The target here is a ferrous iron transporter FeoA-like domain-containing protein from Bacteria, and the sequence shown may be only one domain of it. Proteins of the FeoA family are associated with bacterial uptake of ferrous iron.

The site is mixed. One part is a helical stretch with Leu47, Leu49, Leu51 and Leu54, broken up by the charged Arg50 and Glu53. Next to it are strands carrying Val65, Ala66, Leu75, Ala76, Phe84, Ala85 and Leu86, and loops that include Leu69, Asp73, Pro74 and Arg87. Glu90 adds a negative charge nearby.

Target sequence: MSIGVAGPDLSARMSSASPIPLAELPDGQWATVADIPVPQDRADHDLVLRLMELGFVPGERVRIVAEGLGRRDPLAVRVGRSTFALRHHEAALILVNVHP

The binder is a 93-residue minibinder. It meets the target mostly through helix 1, with help from helix 3.

Starting design: DRRRRRRDRLMFKLLLRNFDLGEEFVEQYFPGDPKLAARFAREFRRARRRHERREKRFFRRRRPSARAVRRLRREMAEGFERLINRVLRAARQ

Here is the predicted structure of the unmutated complex.
Amino acid sequence: MSIGVAGPDLSARMSSASPIPLAELPDGQWATVADIPVPQDRADHDLVLRLMELGFVPGERVRIVAEGLGRRDPLAVRVGRSTFALRHHEAALILVNVHP
Amino acid sequence: DRRRRRRDRLMFKLLLRNFDLGEEFVEQYFPGDPKLAARFAREFRRARRRHERREKRFFRRRRPSARAVRRLRREMAEGFERLINRVLRAARQ
């Protein structure tokens, strides 16, 4: 198989499901936190630290619980066993891997 | 200890903000029923005031235990969750 050429053995298989911002996660779809990149903005930096303390850390399960009824700002987000409200731009700071 | 106290304050700020955002959330969910939206908004505002007063009394103590802090955090998070679930349930009507 030529793509198995592994010629571009760039970990293409491993990146077949790239993470997306939590703000783009469809309502009701489960995902796992992949990363929370360090933001450039100071206010966002402080917010990320607080979100991590709430449980938004790599490996944690998340889901949007609005079920398609809201305007997605603010979002109601389940993380672990808790539910929080986040601004859309705050949810955009969190990268998630969507579950198949 | 100083790091833990800072963390607790940041956490409670976010937990209280849940109710502010919940108020905004319900304004979007019931465009055809402003009276229902106003009722939920009042519930979010009332819950925010109640939890804020409880937090203030709680932290007037010299050094609340970690267990007591965790319990207060859990109660605030559960209060928000119950209210938001009622909103979502009503929105399906």

Each step below tries a pair of mutations on the working design, meaning the best design so far. The structures and the binding outcomes are all computed, not measured, and only experiments could confirm them.

## Step 1: positions 15 and 25

Problem: Leu15 and Phe25 both sit on helix 1 of the binder. Leu15 packs against the target's Phe84, and Phe25 against its Pro74. If Leu15→Lys/Phe25→Tyr were adopted, would it be worth keeping for binding?

Solution: No, predicted binding drops sharply, and the working design stays as it is. Lys15 still lies against Phe84, and Tyr25 touches Ala66 and Pro74, but binder Glu24 loses its contact with Pro74. A charged Lys is probably a poor match for greasy Phe84, though the pair can't be separated here.

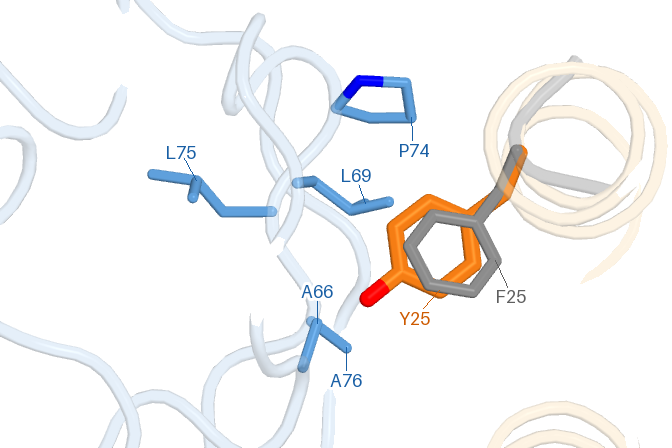
Phe25→Tyr in close-up, with the old side chain gray, the new one orange, and target residues including Ala66, Pro74 and Leu75 in blue. Each close-up shows one of several predicted models, with close polar atoms joined by dashes; the text follows the consensus of the predictions, so the two can differ.

## Step 2: positions 17 and 18

Problem: Arg17 forms a salt bridge with the target's Glu90 and hydrogen-bonds to the backbone of Ala85. Its neighbor Asn18 also bonds to that backbone and rests on Phe84. Relative to the working design, is the Arg17→Val/Asn18→Trp variant a tighter or a looser binder?

Solution: Much looser, by prediction, so neither mutation is kept. The model gives no docked arrangement it trusts, so there are no new contacts to read. Val has no charge to offer Glu90, which may be part of the cost.

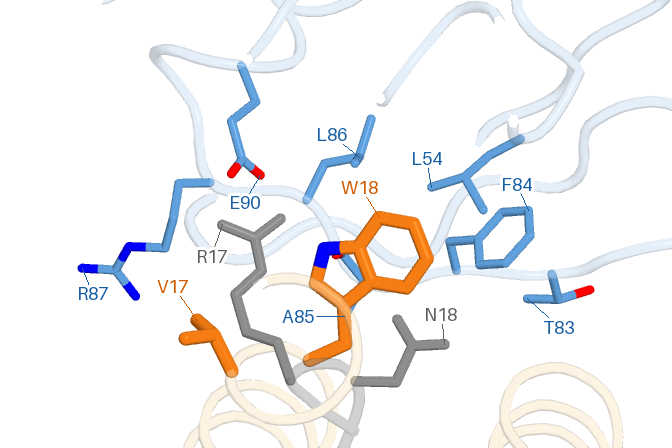
Arg17→Val and Asn18→Trp beside the target's Phe84, Ala85 and Glu90.

## Step 3: positions 7 and 25

Problem: Arg7, near the start of helix 1, packs on the target's Glu53. Phe25, further along, packs on Pro74. How does the Arg7→Lys/Phe25→Pro variant bind compared with the working design?

Solution: It is predicted to bind far more weakly, and the working design is unchanged. Again the modelled complex isn't reliable enough to show contacts. Arg7→Lys keeps the positive charge, while Phe25→Pro gives up a large aromatic ring, so the second change is the likelier culprit. The test doesn't prove it.

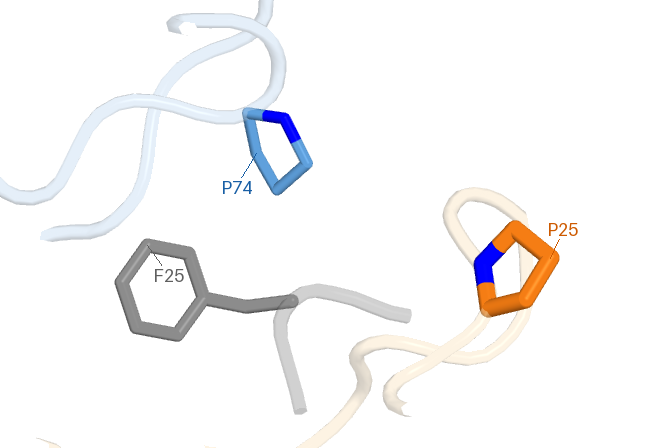
Phe25→Pro near the target's Pro74, with the variant laid onto the earlier design's pose.

## Step 4: positions 29 and 88

Problem: Tyr29 on helix 1 packs on the target's Leu69. Leu88 on helix 3 packs on Val65 and Ala66. Would Tyr29→Phe/Leu88→Asp be a step backward for this binder?

Solution: Yes, binding is predicted to worsen, and both mutations are dropped. Phe29 keeps Leu69 and adds Gly68, but Asp88 only grazes Glu67. Elsewhere, binder Gln28 loses its hydrogen bond to the backbone of Asp73. A likely reason is that charged Asp can't replace Leu against Val65 and Ala66.

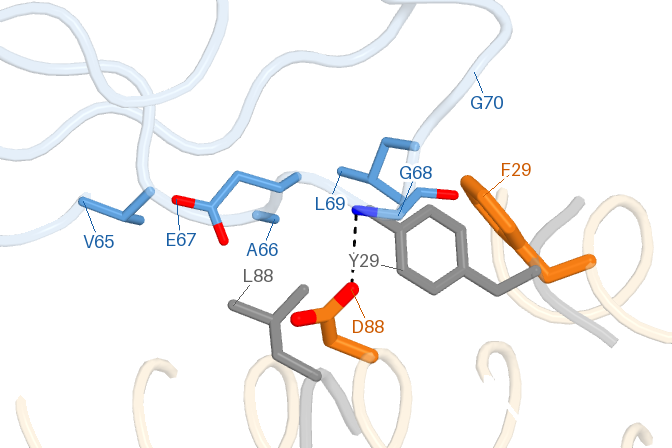
Tyr29→Phe and Leu88→Asp, with the target's Val65, Ala66, Glu67 and Leu69 among the residues drawn.

## Step 5: positions 17 and 24

Problem: Arg17 pairs with the target's Glu90 and bonds to the backbone of Ala85. Glu24, two turns along, forms a salt bridge with Arg87 and packs on Pro74. Would Arg17→Tyr/Glu24→Ile be worth keeping?

Solution: No, the predicted loss is large, and the working design stands. Tyr17 makes only slight contact with Arg87 and Glu90, and Ile24 keeps Pro74 alone. Neither new side chain is charged, so both salt bridges disappear, which probably explains much of the decline.

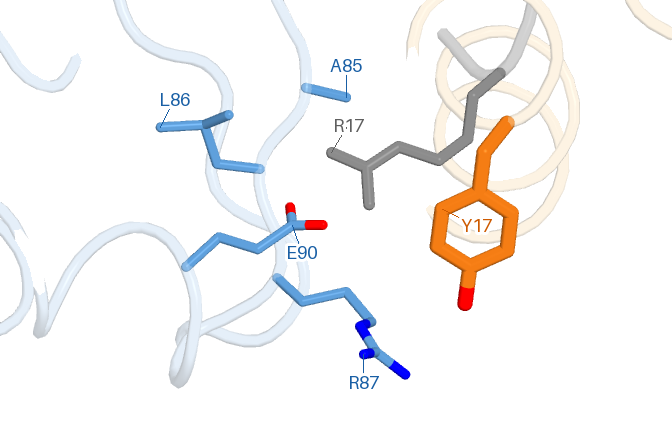
Arg17→Tyr beside the target's Ala85, Arg87 and Glu90.

## Step 6: positions 7 and 18

Problem: Arg7 packs on the target's Glu53. Asn18 packs on Phe84 and hydrogen-bonds to the backbone of Ala85. Is the Arg7→Leu/Asn18→Ser variant a tighter or a looser binder than the working design?

Solution: Tighter, by prediction, so both mutations are carried forward. Leu7 now packs on Arg50, and its own backbone hydrogen-bonds to that residue. Ser18 keeps the bond to the backbone of Ala85 and packs on Ala85 as well. Ser's small, polar side chain seems to suit this spot, although the gain belongs to the pair. Phe25 also picks up Leu75 and Ala76.

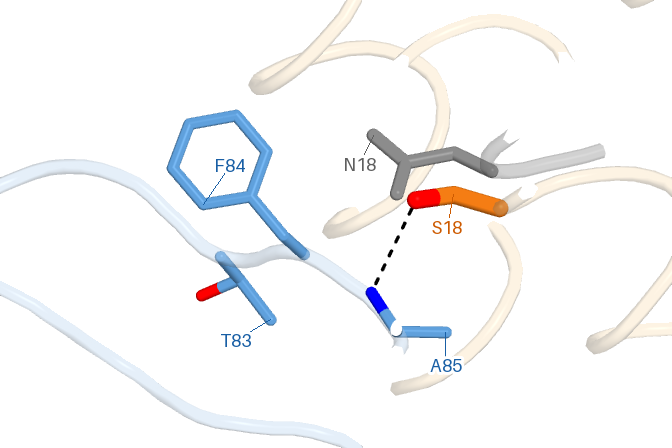
Asn18→Ser next to the target's Thr83, Phe84 and Ala85.

## Step 7: positions 15 and 88

Problem: In the new working design, Leu15 packs on the target's Leu54 and Phe84, and Leu88 packs on Ala66. How does the Leu15→Gln/Leu88→His variant bind by comparison?

Solution: Far more weakly, according to the prediction, and it is set aside. Gln15 gains a hydrogen bond to the backbone of Thr83 and keeps Phe84, but loses Leu54. His88 leaves Ala66 and just brushes Asp27. Both positions swap a greasy side chain for a more polar one, a plausible cause of the drop.

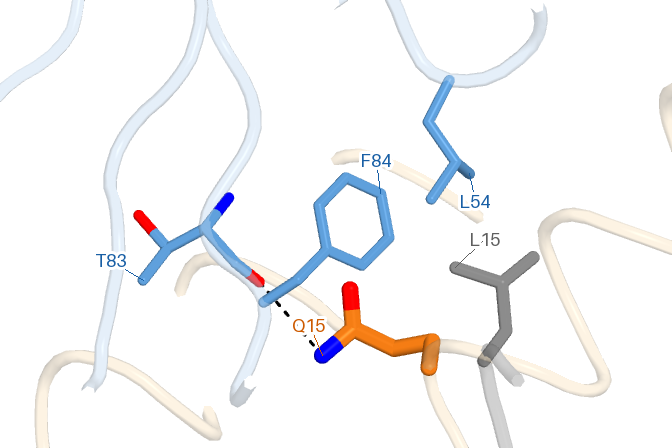
Leu15→Gln with the target's Leu54, Thr83 and Phe84.

## Step 8: positions 10 and 25

Problem: Leu10 packs on the target's Arg50. Phe25 now covers a wide patch: Ala66, Glu67, Pro74, Leu75 and Ala76. Would Leu10→Trp/Phe25→Leu be a step backward?

Solution: No, more like standing still. Predicted binding is about the same, so the working design doesn't change. Trp10 still packs on Arg50, while Leu25 holds only Glu67 and Pro74. Leu is smaller than Phe but still greasy, which may be why the change is tolerated.

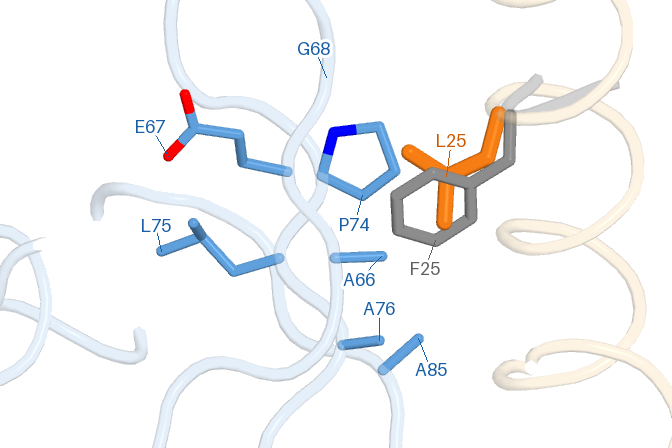
Phe25→Leu over the target's Ala66, Glu67, Pro74, Leu75 and Ala76.

## Step 9: positions 7 and 18

Problem: Leu7 packs on the target's Arg50 and bonds to it through its own backbone. Ser18 packs on Ala85 and hydrogen-bonds to that residue's backbone. If Leu7→Arg/Ser18→Leu were adopted, would it be worth keeping?

Solution: No, predicted binding falls a long way, and the working design is retained. No trustworthy docked arrangement comes out, so the new contacts are unknown. Leu at position 18 is bulkier than Ser and can't make its side-chain hydrogen bond, which is a likely problem.

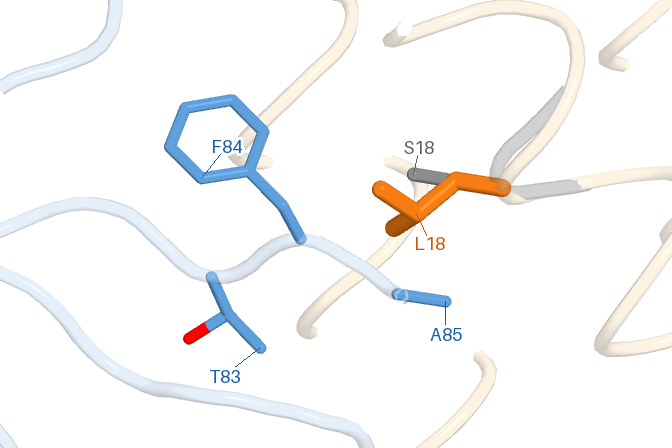
Ser18→Leu near the target's Thr83, Phe84 and Ala85, with the variant laid onto the earlier design's pose.

## Step 10: positions 18 and 29

Problem: Ser18 bonds to the backbone of the target's Ala85 and packs on it. Tyr29 hydrogen-bonds to the backbone of Glu67 and packs on Leu69. Is the Ser18→Thr/Tyr29→Trp variant tighter or looser than the working design?

Solution: Much looser, as modelled, so neither mutation is adopted. Thr18 keeps its hydrogen bond but not its packing on Ala85. Trp29 has only faint contact with Glu67 and Leu69, and Phe25 loses Leu75 and Ala76. The larger Trp may simply fit poorly where Tyr sat.

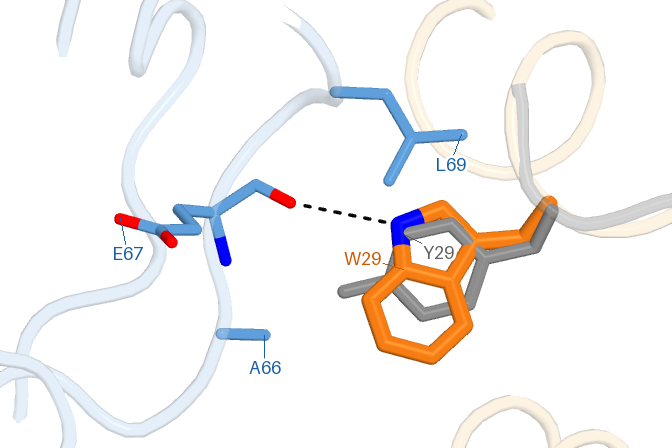
Tyr29→Trp with the target's Ala66, Glu67 and Leu69.

## Step 11: positions 21 and 77

Problem: Leu21, in the middle of the helix 1 contact, packs on the target's Pro74, Ala85, Leu86 and Arg87. Ala77 on helix 3 packs on Ser82 and Phe84. How does the Leu21→Gln/Ala77→Gly variant bind compared with the working design?

Solution: The prediction is far weaker binding, and the working design stays put. Gln21 keeps Pro74 and Ala85 but loses Leu86 and Arg87. Gly77 is left with marginal contact to Ser82 and Thr83. Polar Gln is probably a poor stand-in for Leu on this greasy patch, though Gly77 may share the blame.

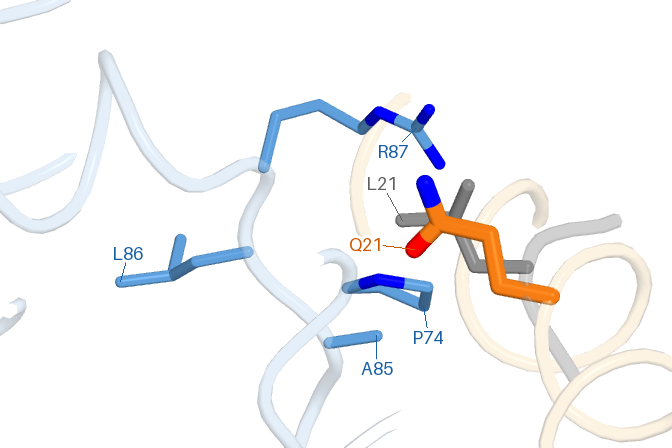
Leu21→Gln against the target's Pro74, Ala85, Leu86 and Arg87.

## Step 12: positions 7 and 85

Problem: Leu7 packs on the target's Arg50 and bonds to it through its backbone. Asn85 on helix 3 has only a light touch on Val65. Would Leu7→Ala/Asn85→Gln be a step backward?

Solution: Yes, predicted binding worsens, and the mutations aren't kept. Ala7 scarcely reaches Arg50, and Gln85 makes light contact with Arg78 and Thr83. Ser18 also loses its packing on Ala85. Ala is probably too small to replace Leu at position 7.

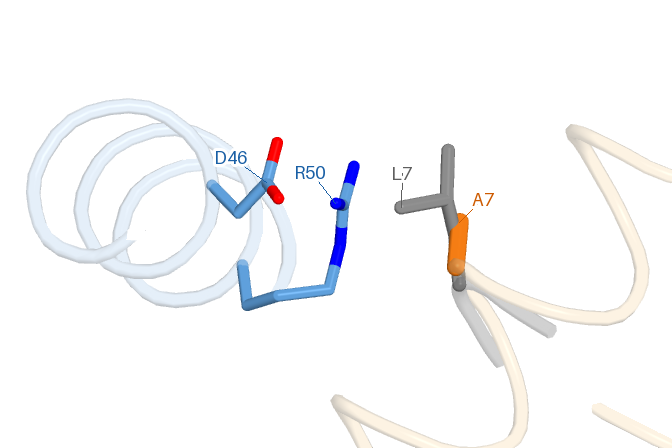
Leu7→Ala beside the target's Asp46 and Arg50.

## Step 13: positions 7 and 11

Problem: Leu7 packs on the target's Arg50 and bonds to it through its backbone. Met11, one turn on, packs on Arg50 and Leu54. Would Leu7→Arg/Met11→Ile be worth keeping?

Solution: Not especially; predicted binding hardly moves, and the working design is left alone. Arg7 packs on Glu53 instead of Arg50, and Ile11 on Glu53 and Leu54. Arg brings a positive charge to negative Glu53, which may offset what Leu7 gave up.

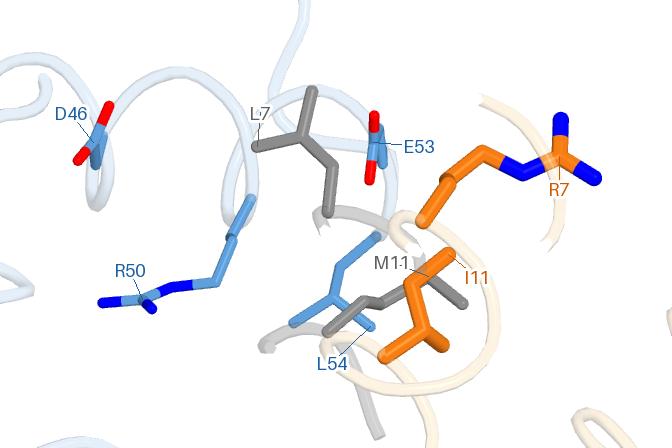
Leu7→Arg and Met11→Ile near the target's Arg50, Glu53 and Leu54.

## Step 14: positions 21 and 80

Problem: Leu21 packs on the target's Pro74, Ala85, Leu86 and Arg87. Phe80 on helix 3 packs on Thr83, Phe84 and Ala85. Is the Leu21→Phe/Phe80→Ile variant a tighter or a looser binder than the working design?

Solution: Looser by a wide margin, according to the prediction, so the working design holds. The model can't place the variant with confidence. All the side chains involved are greasy, so loss of greasiness isn't the explanation. Size and shape may matter, but no contacts are available to show it.

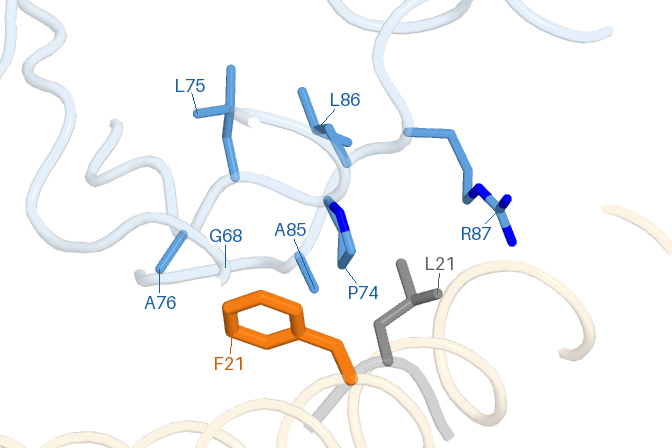
Leu21→Phe around the target's Pro74, Ala85, Leu86 and Arg87.

## Step 15: positions 10 and 25

Problem: Leu10 packs on the target's Arg50. Phe25 spans Ala66, Glu67, Pro74, Leu75 and Ala76. How does the Leu10→Arg/Phe25→Asn variant bind relative to the working design?

Solution: Much more weakly, the model predicts, and both mutations are dropped. Arg10 gains a salt bridge with Glu53 and still packs on Arg50, yet Asn25 retains only Pro74. Small, polar Asn probably can't cover the greasy patch that Phe25 did.

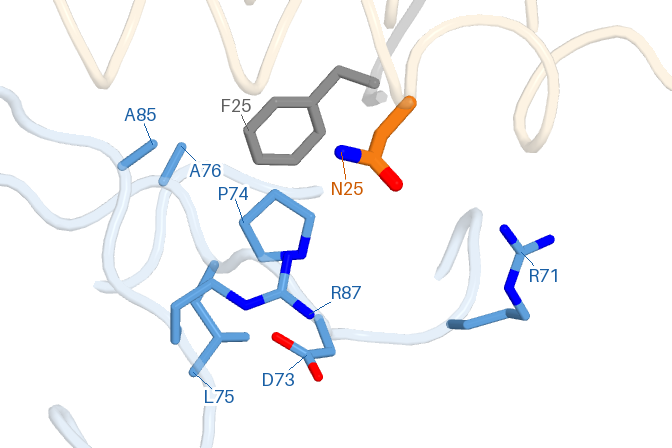
Phe25→Asn with the target's Pro74, Leu75 and Ala76 among the residues drawn.

## Step 16: positions 10 and 79

Problem: Leu10 packs on the target's Arg50. Gly79 on helix 3 has no lasting contact with the target. Would Leu10→Gly/Gly79→Ala be a step backward for this binder?

Solution: No, a step forward. Binding is predicted to improve, and both mutations join the working design. Gly10 hardly meets Arg50, and Ala79 still has no steady target contact. Leu14 does gain packing on Leu51, but the contacts don't really explain the improvement, and nothing shows which mutation matters more.

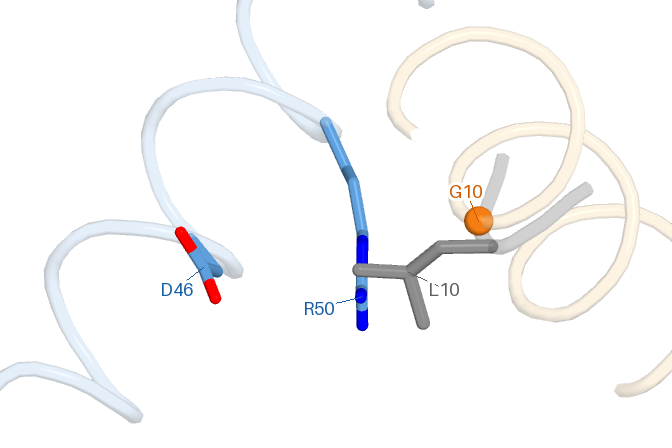
Leu10→Gly near the target's Asp46 and Arg50.

## Step 17: positions 11 and 75

Problem: Met11 packs on the target's Glu53 and Leu54. Glu75 on helix 3 has no steady contact with the target. If Met11→Val/Glu75→Gln were adopted, would it be worth keeping?

Solution: Not especially; the predicted affinity is about level, so the working design remains. Val11 packs on Arg50, Glu53 and Leu54, and Gln75 still has no steady contact. Val is greasy like Met, which probably lets it fill the same role.

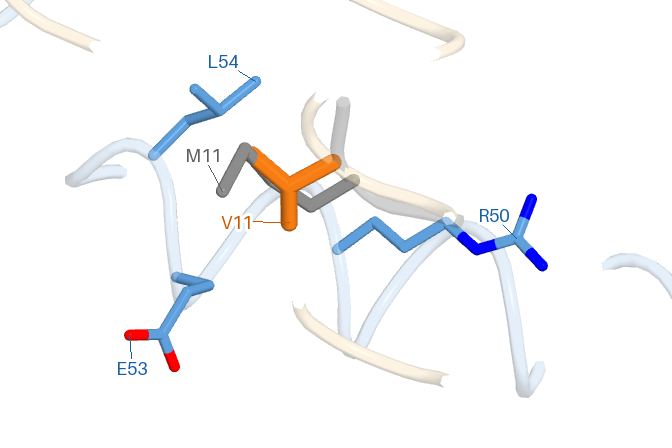
Met11→Val beside the target's Arg50, Glu53 and Leu54.

## The final design

The best design is the one reached at step 16. It carries Arg7→Leu, Asn18→Ser, Leu10→Gly and Gly79→Ala, and it is predicted to bind far better than the start.

Final design: DRRRRRLDRGMFKLLLRSFDLGEEFVEQYFPGDPKLAARFAREFRRARRRHERREKRFFRRRRPSARAVRRLRREMAEAFERLINRVLRAARQ

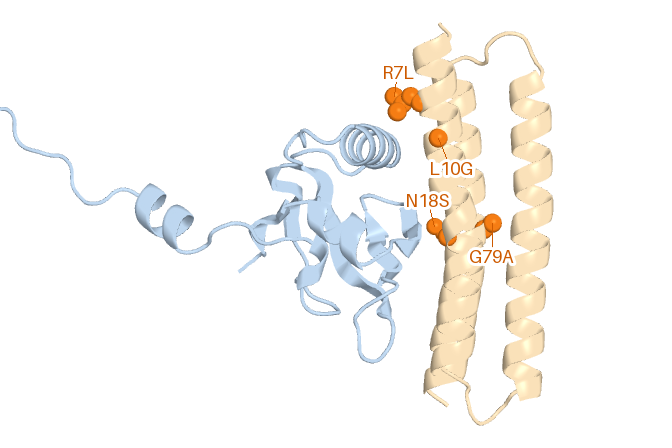
The whole final complex, with the target pale blue, the binder pale orange, and the side chains that differ from the start as orange spheres.

## What this target wants from a binder

The predictions favor a greasy stripe along helix 1. Leu15 faces the target's Leu54 and Phe84, and Leu21 faces Pro74, Ala85 and Leu86. Lys or Gln at 15, and Gln or even Phe at 21, all came in variants that fared much worse. Position 25 favors a large greasy side chain: Phe does well and Leu is tolerated, while variants with Tyr, Pro or Asn fell far behind. On helix 3, Leu88 covers Ala66, and the variants with Asp or His there both lost ground. Since these mutations came in pairs, each lesson is a strong hint, not proof.

Charge matters at the edge. Arg17 pairs with the target's Glu90 and Glu24 with its Arg87, and the variants that removed these charges were predicted to be much weaker. Position 18 seems to want something small and polar: Ser is the best seen, and the variants with Trp, Leu or Thr did badly. Tyr29 is best left alone, as the variants with Phe and Trp both declined.

Other positions are more forgiving. Met, Ile and Val look interchangeable at 11. Position 7 accepts Leu or, alongside Ile11, Arg, but Ala appears too small. Position 10 doesn't seem to need a large side chain at all.

The main things to avoid, then, are polar or charged replacements on the greasy stripe, bulk at position 18, and the loss of either salt bridge.